# Varying a nanobody against a Mycobacteriales monooxygenase

The target was antibiotic biosynthesis monooxygenase from Mycobacteriales.

Target sequence: MPQVKVVATMEAKDGAGAEVERVLTDLAGKSRAENGCVSYEVFASAAAPGTFVTIETWADEGALEAHMRGLNLKFAASALREHLAGAPALHPLRPVES

Starting nanobody, numbered sequentially along the chain: QVQLVESGGGMVQPGGSLRLSCAASGFTNSVLRDSWVRRAPGKGPEWVSTISFLGGRIYYADSVKGRFTISRDNAKNTLYLQMNSLKPEDTALYYCARETLDILDFEPRLHWGQGTQVTVSS

In silico complex, binder last:
């Protein structure tokens, strides 16, 4: 079963950046303890204030599906709902060969 | 505006083959899995097969194992069902179904196509 890499991007509303960062930091810590989470990292864009990115690796697609249906993400989504300018963009990735 | 459109149905003799397609468009939520479901005349829906969005998990109903193959091509946003060794009991209206998740409201959504007819008779 191949590992699954995921990038998610999201925008905080004006003035909400600190709250989004706090929620995502908490989510990352909890997600790392989930079965099948290989890595979970959170970034703030160095060039675009208010833009946040997660870079994740899951052991297989089943682990990602469990995370997507799990309580850690559910609680983080509830906490983020009033602080994001729109829905996160989620990008499960495949490698581009070169 | 999300849409699922099935095609590839038709009439075929027992033992024959058909390949169904389901073209998806307009989806912006995270896709979790796609399925084929069929409805024989006078009967309720019967689940046929499910494939996860990335293709790593595939499941079949016992009645079709070894005869049907589900696949997907995410570059074409299309789901397929290859049906071999067809039997009269496979006669049904075949629907594709897509399960998505809206991350912010954490609400699963189930979407259906209008179906394509498969008729297996001599």
């Amino acid at each position: 079963m191949p590992q699954v890499k995921v990038v998610a991007t999201m925008e905080a509303k004006d003035g909400a950046g600190a709250e989004v960062e706090r929620v995502l930091t908490d989510l990352a810590g909890k997600s790392r303890a989930e079965n099948g989470c290989v890595s979970y990292e959170v970034f703030a864009s160095a060039a675009a204030p208010g833009t946040f990115v997660t870079i994740e690796t899951w052991a297989d697609e089943g682990a990602l599906e469990a995370h997507m249906r799990g309580l850690n993400l559910k609680f983080a989504a509830s906490a983020l709902r009033e602080h994001l300018a729109g829905a996160p963009a989620l990008h499960p990735l495949r490698p581009v060969e070169s | 505006q999300v849409q699922l459109v099935e095609s590839g149905g038709g009439m075929v003799q027992p033992g024959g083959s058909l390949r169904l397609s389901c073209a998806a468009s307009g989806f912006t939520n995270s896709v979790l899995r796609d399925s084929w479901v069929r409805r024989a005349p006078g009967k309720g829906p019967e689940w046929v097969s499910t494939i996860s969005f990335l293709g790593g998990r595939i499941y079949y109903a016992d009645s079709v194992k070894g005869r049907f193959t589900i696949s997907r091509d995410n570059a074409k946003n299309t789901l397929y069902l290859q049906m071999n060794s067809l039997k009269p009991e496979d006669t049904a209206l075949y629907y594709c179904a897509r399960e998505t998740l809206d991350i912010l409201d954490f609400e699963p959504r189930l979407h259906w196509g209008q179906g394509t007819q498969v008729t297996v008779s001599s």

Every structure and every effect on binding described here was predicted by a model, and none was measured.

## Step 1: leucine in place of Gly56

The starting design served as the first parent, meaning the best design so far. Leucine replaced its Gly56, a CDR2 loop residue whose backbone hydrogen-bonded to the target's Glu61.

The change was predicted to be tolerated, without a gain, and was not kept. Leucine preserved the bond and touched target Pro2 and Glu61, while the binder's Ile103 lost contact with target Leu90.

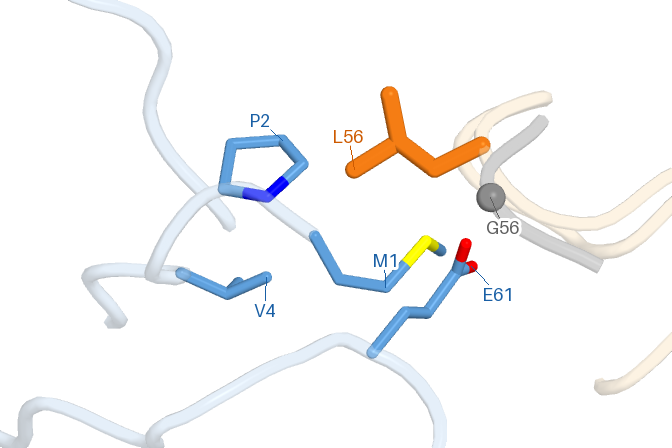
Leucine (orange) in place of Gly56 (gray), with the target's Met1, Pro2, Val4 and Glu61 in blue. Dashes in these pictures mark polar contacts in a single prediction; a bond that most other predictions lack is treated as absent in the text.

## Step 2: aspartate in place of Ser52

Ser52, also in CDR2, lay against the target's helical Glu61 and hydrogen-bonded to it. With aspartate there, the design scored far below the parent.

The model could not place the nanobody reliably. A negative charge beside Glu61 probably exchanged a hydrogen bond for repulsion.

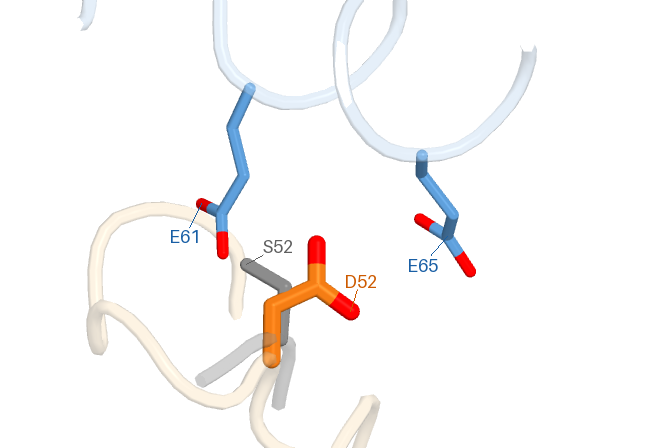
Aspartate in place of Ser52, with target Glu61 and Glu65.

## Step 3: tyrosine in place of Leu54

Leu54 in CDR2 rested on target Val4, Glu61 and Pro92, its backbone bonded to Glu61. Tyrosine scored about level with the parent, so leucine stayed.

The ring kept those contacts and reached target Leu93, hydrogen-bonding to its backbone. The additions brought no evident benefit.

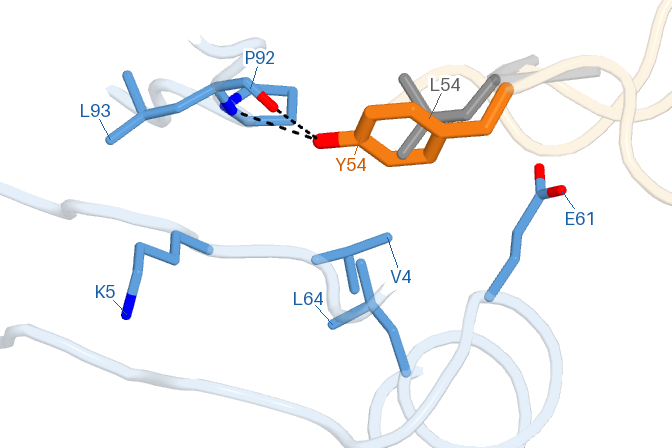
Tyrosine in place of Leu54, with target Val4, Glu61, Pro92 and Leu93.

## Step 4: histidine in place of Phe106

In the CDR3 loop, Phe106 leaned on the target's helical residues Met68, Arg69, Leu73 and Lys74. Histidine brought a large predicted gain, and this design became the parent.

His106 still touched Arg69, Leu73 and Lys74, and now hydrogen-bonded to the target backbone at Met68 and Gly70. Its ring nitrogens likely satisfied polar groups that phenylalanine could only cover.

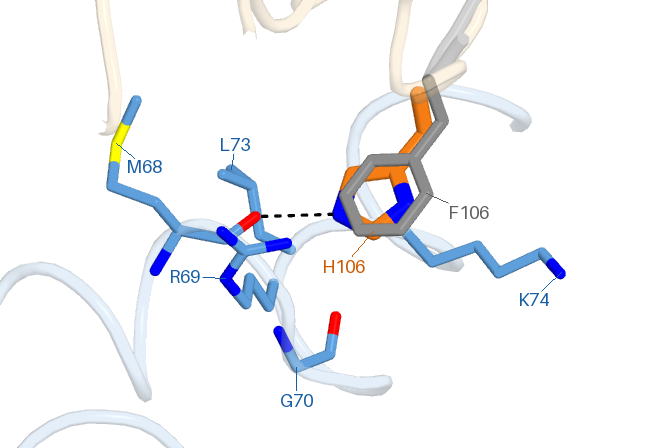
Histidine in place of Phe106, with target Met68, Arg69, Gly70, Leu73 and Lys74.

## Step 5: glutamate in place of Ser52

Glutamate replaced the serine that hydrogen-bonded to target Glu61. The result was far inferior by the score and was dropped.

No dependable binding arrangement emerged. As with aspartate, bringing two carboxylates together was a plausible cause.

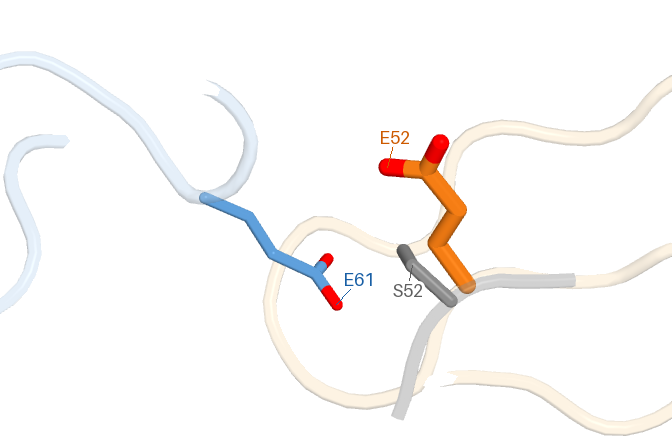
Glutamate in place of Ser52, with target Glu61.

## Step 6: arginine in place of His106

His106, bonded to the target backbone at Met68 and Gly70, gave way to arginine. The predicted loss was large, and histidine remained.

Arginine kept the Met68 bond and reached target Ala77, but lost Gly70 and Arg69. The longer, charged side chain apparently could not reproduce the compact ring's geometry.

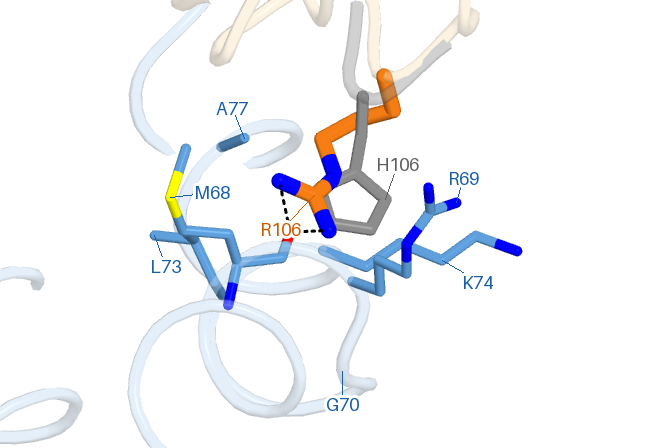
Arginine in place of His106, with target Met68, Gly70, Leu73, Lys74 and Ala77.

## Step 7: glycine in place of Leu54, asparagine in place of His106

This step removed the leucine side chain from target Val4 and Pro92, and put asparagine where histidine bridged target Met68 and Gly70. The pair scored far below the parent.

The modelled complex was too uncertain to interpret. Lost hydrophobic packing and altered hydrogen bonds could both have contributed.

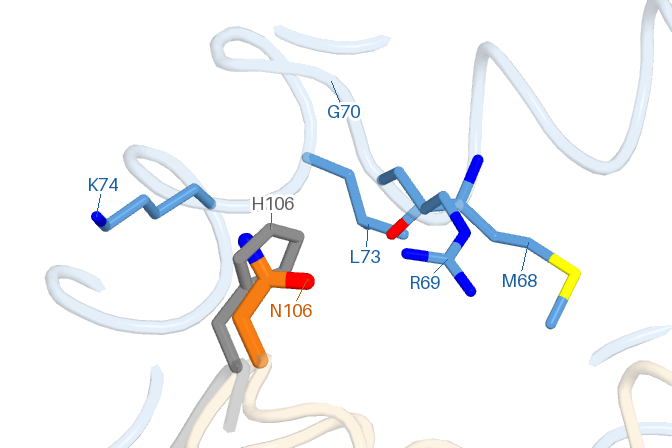
Asparagine in place of His106, with target Met68, Arg69, Gly70, Leu73 and Lys74.

## Step 8: arginine in place of Ser52

Arginine brought a positive charge to the position where serine bonded to target Glu61. It was predicted to be damaging and was not adopted.

Arg52 formed a salt bridge with target Glu65, but the Glu61 hydrogen bond disappeared and the binder's Arg57 left target Gly62. Complementary charge seemingly could not make up for serine's close fit.

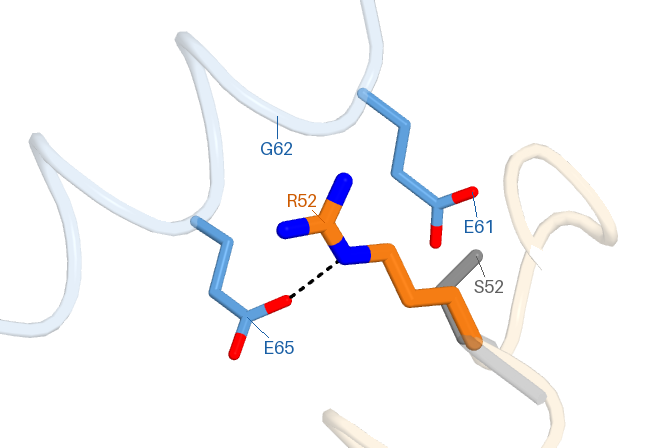
Arginine in place of Ser52, with target Glu61, Gly62 and Glu65.

## Step 9: lysine in place of Arg33, arginine in place of Ser52

Arg33 in CDR1 made a salt bridge with target Glu65 while sitting near the like-charged target Arg69. It became lysine, and arginine again displaced Ser52 from target Glu61. Together they produced a large predicted loss.

Lys33 lost the bridge yet stayed near Arg69, while Arg52 paired with Glu65. The design fared worse than with Arg52 alone, perhaps because lysine retained the repulsion without the attraction.

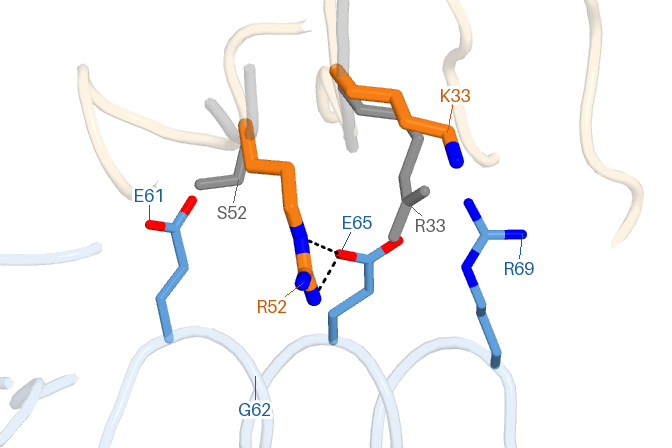
Arginine in place of Ser52 and lysine in place of Arg33, with target Glu61, Gly62, Glu65 and Arg69.

## Step 10: valine in place of Arg33, tryptophan in place of Phe53

Valine replaced the arginine beside target Glu65 and Arg69. Tryptophan replaced Phe53, whose only contact was a backbone hydrogen bond to target Glu61. The design scored above the parent, and both changes were carried forward.

Trp53 kept that bond and spread over target Met68, Leu90 and Pro92, while Val33 only grazed Glu65 and Arg69. Added hydrophobic burial, relief of charge repulsion, or both may have helped; neither change was tested alone.

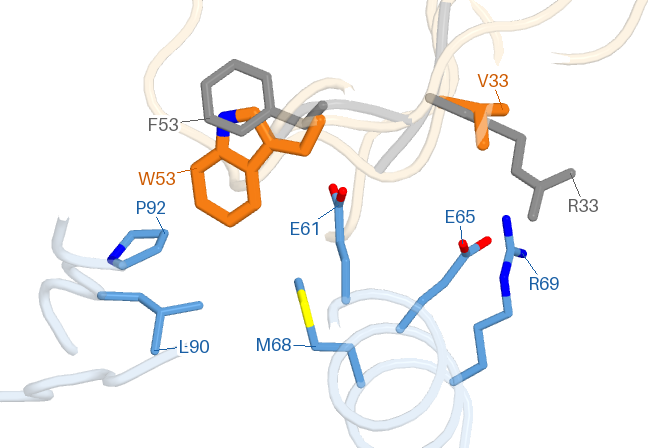
Tryptophan in place of Phe53 and valine in place of Arg33, with target Glu65, Met68, Arg69, Leu90 and Pro92.

## Step 11: tyrosine in place of Asp105

Asp105 in CDR3 formed a salt bridge with the target's helical Arg81. Tyrosine was predicted to be advantageous and joined the parent.

Tyr105 lay against Arg81, as did the neighbouring Leu104, and the binder's Ile103 reached target Pro88. Exposed salt bridges often contribute little because water competes for both charges, so broader packing may have been worth more.

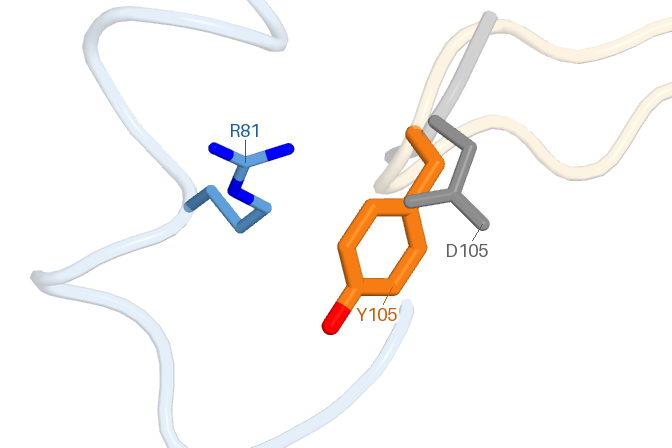
Tyrosine in place of Asp105, with target Arg81.

## Step 12: glutamine in place of Leu101

Leu101 in CDR3 sat against target Met68. The glutamine variant was inferior by the score and was set aside.

Glutamine hydrogen-bonded to the Met68 backbone but gave up the packing. Methionine's greasy side chain probably suited a nonpolar neighbour better.

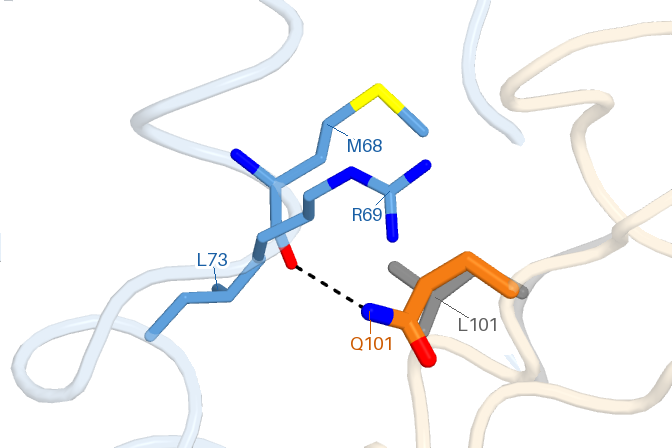
Glutamine in place of Leu101, with target Met68, Arg69 and Leu73.

## Step 13: aspartate in place of His106

Aspartate replaced the histidine that engaged the target from Met68 to Lys74. This design scored below the parent.

Asp106 touched only Lys74, and both backbone bonds were gone. A charged carboxylate cannot donate hydrogen bonds, which may explain part of the loss.

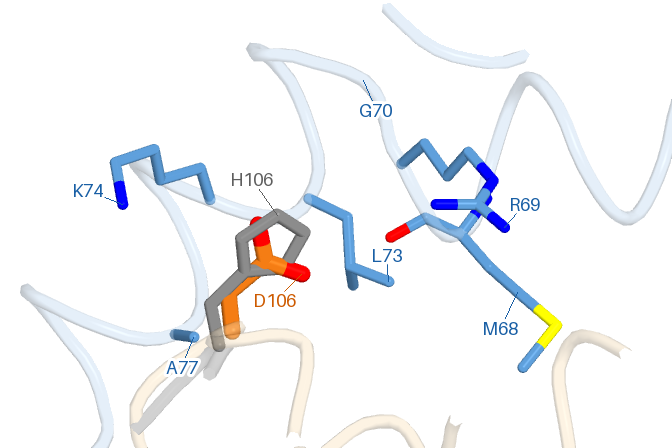
Aspartate in place of His106, with target Met68, Gly70 and Lys74.

## Step 14: phenylalanine in place of Leu54

Phenylalanine took leucine's position against target Val4, Glu61 and Pro92. A predicted loss followed, so leucine was retained.

The ring kept all three partners, and the backbone bond to Glu61 survived. The contacts did not explain this result.

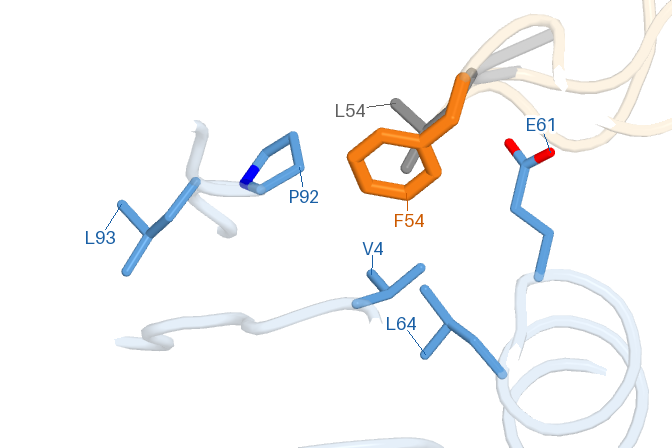
Phenylalanine in place of Leu54, with target Val4, Glu61 and Pro92.

## Step 15: tryptophan in place of Leu54, proline in place of Tyr105

Tryptophan replaced the leucine on target Val4 and Pro92, and proline replaced the tyrosine on target Arg81. The combination was predicted to be severely damaging.

The model found no convincing placement. Tryptophan may have crowded its site or proline may have distorted CDR3, but their effects could not be separated.

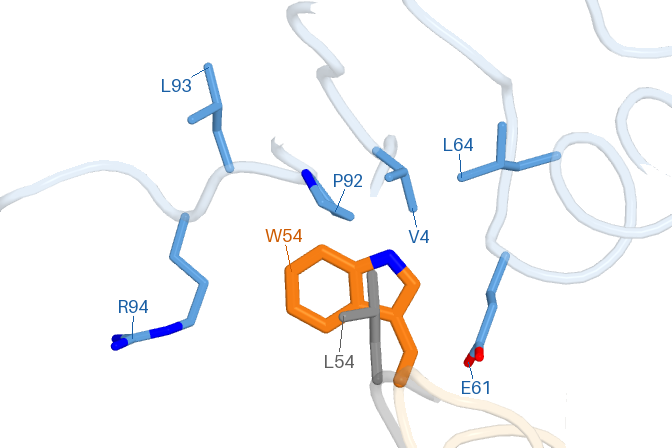
Tryptophan in place of Leu54, with target Val4, Glu61, Pro92 and Leu93.

## Step 16: tyrosine in place of Ser52

Serine's hydroxyl bonded to target Glu61, and tyrosine put a hydroxyl on a much longer side chain. The variant scored far below the parent.

Tyr52 pressed against target Glu61 and Glu65 without that bond, although the binder's Arg57 gained a salt bridge to target Asp60. Acidic, basic and aromatic replacements had all lost ground, suggesting a need for a small hydrogen-bond donor.

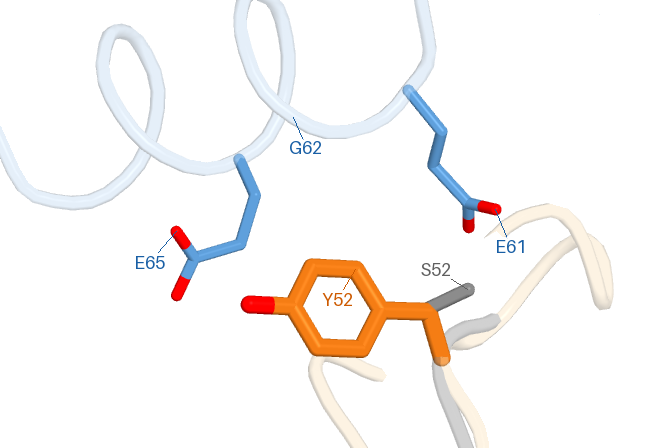
Tyrosine in place of Ser52, with target Glu61, Gly62 and Glu65.

## Step 17: tyrosine in place of Leu101

Tyrosine replaced the leucine resting on target Met68. The design was far inferior to the parent by the score.

Tyr101 touched target Met68 and Leu73 and bonded to the Met68 backbone. However, the binder's Ser52 and Arg57 lost their packing on target Glu61 and Gly62. The bulkier ring may have shifted the nanobody at CDR2's expense.

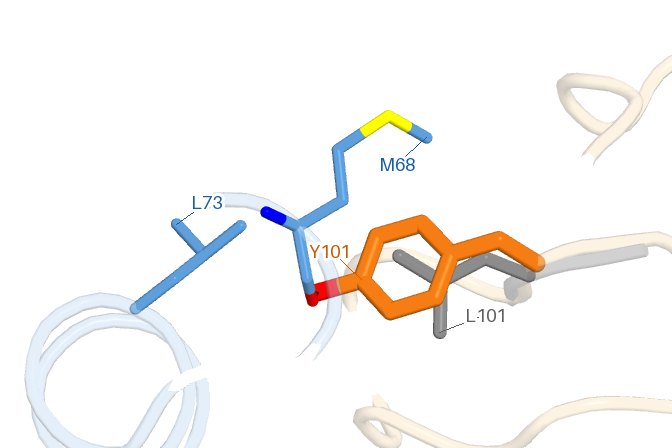
Tyrosine in place of Leu101, with target Met68 and Leu73.

## Step 18: tryptophan in place of Leu101, valine in place of His106

Both old residues engaged target Met68, leucine by packing and histidine by a hydrogen bond to its backbone. Introducing tryptophan and valine gave a large predicted loss.

Trp101 covered target Met68 and Leu73, while Val106 touched only target Lys74. The binder's Ile103 and Tyr105 lost target Leu90 and Arg81, respectively. Extra bulk and the missing histidine bonds were both plausible causes.

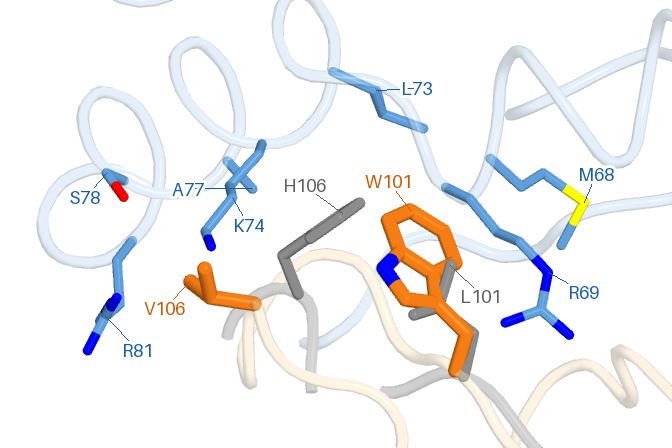
Valine in place of His106 and tryptophan in place of Leu101, with target Met68, Leu73, Lys74 and Arg81.

## Step 19: phenylalanine in place of Leu32, glutamate in place of Gly55

Leu32 in CDR1 contacted target Met68 and Arg69, and the backbone of Gly55 in CDR2 bonded to target Glu61. With phenylalanine and glutamate in their places, the design scored far below the parent.

Phe32 made no lasting contact, Glu55 scarcely reached Glu61, and His106 lost its bond to target Gly70. A poorly fitting ring, charge repulsion or the loss of glycine's flexibility could each have played a part.

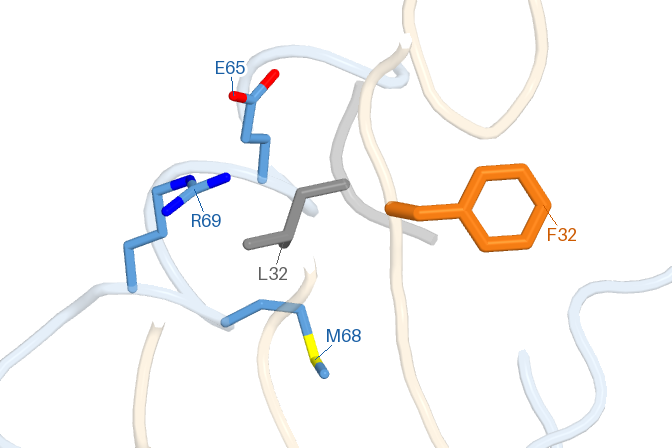
Phenylalanine in place of Leu32, with target Glu65, Met68 and Arg69.

## Val33, Trp53, Tyr105 and His106 together

The best design was the parent established in step 11, which scored far above the start. It carried valine in place of Arg33, tryptophan in place of Phe53, tyrosine in place of Asp105 and histidine in place of Phe106, and its interface was predicted with confidence.

Final sequence: QVQLVESGGGMVQPGGSLRLSCAASGFTNSVLVDSWVRRAPGKGPEWVSTISWLGGRIYYADSVKGRFTISRDNAKNTLYLQMNSLKPEDTALYYCARETLDILYHEPRLHWGQGTQVTVSS

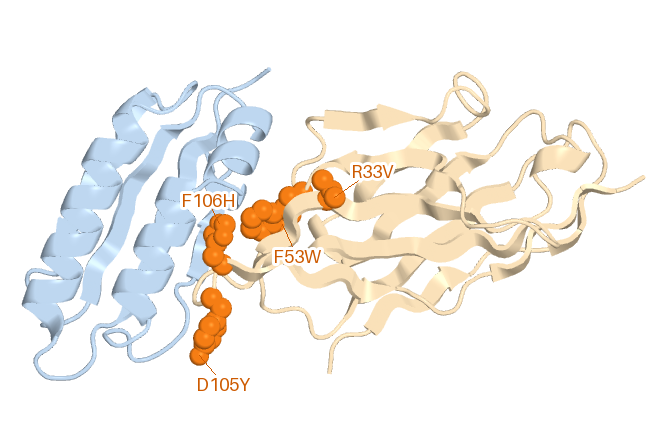
The final complex, with the target in pale blue, the nanobody in pale orange and the side chains that differ from the start as orange spheres.

## What the predictions favored

At the target's Glu61, the predictions favored a compact CDR2 offering hydrogen bonds from Ser52 and the backbone of residues 53 to 56. At the target backbone of Met68 and Gly70, they favored histidine at binder position 106, the only residue tried there that was seen to bond to both.

Much of the remaining interface relied on nonpolar side chains. The binder's Leu32 and Leu101 met target Met68, Leu54 covered Val4 and Pro92, and Ile103 and Leu104 lay along the target around Pro88. Tryptophan at 53 was favored together with valine at 33. Tyrosine at 105 outscored a salt bridge to target Arg81, while the binder's Glu99 kept its bridge to target Arg69.

The changes to avoid were larger or charged residues at 52, polar or aromatic replacements for Leu101, and giving up His106. Rings at 54 offered no predicted gain. Extra contacts alone were a poor guide, since several variants added a hydrogen bond or salt bridge, lost existing contacts and scored below their parent.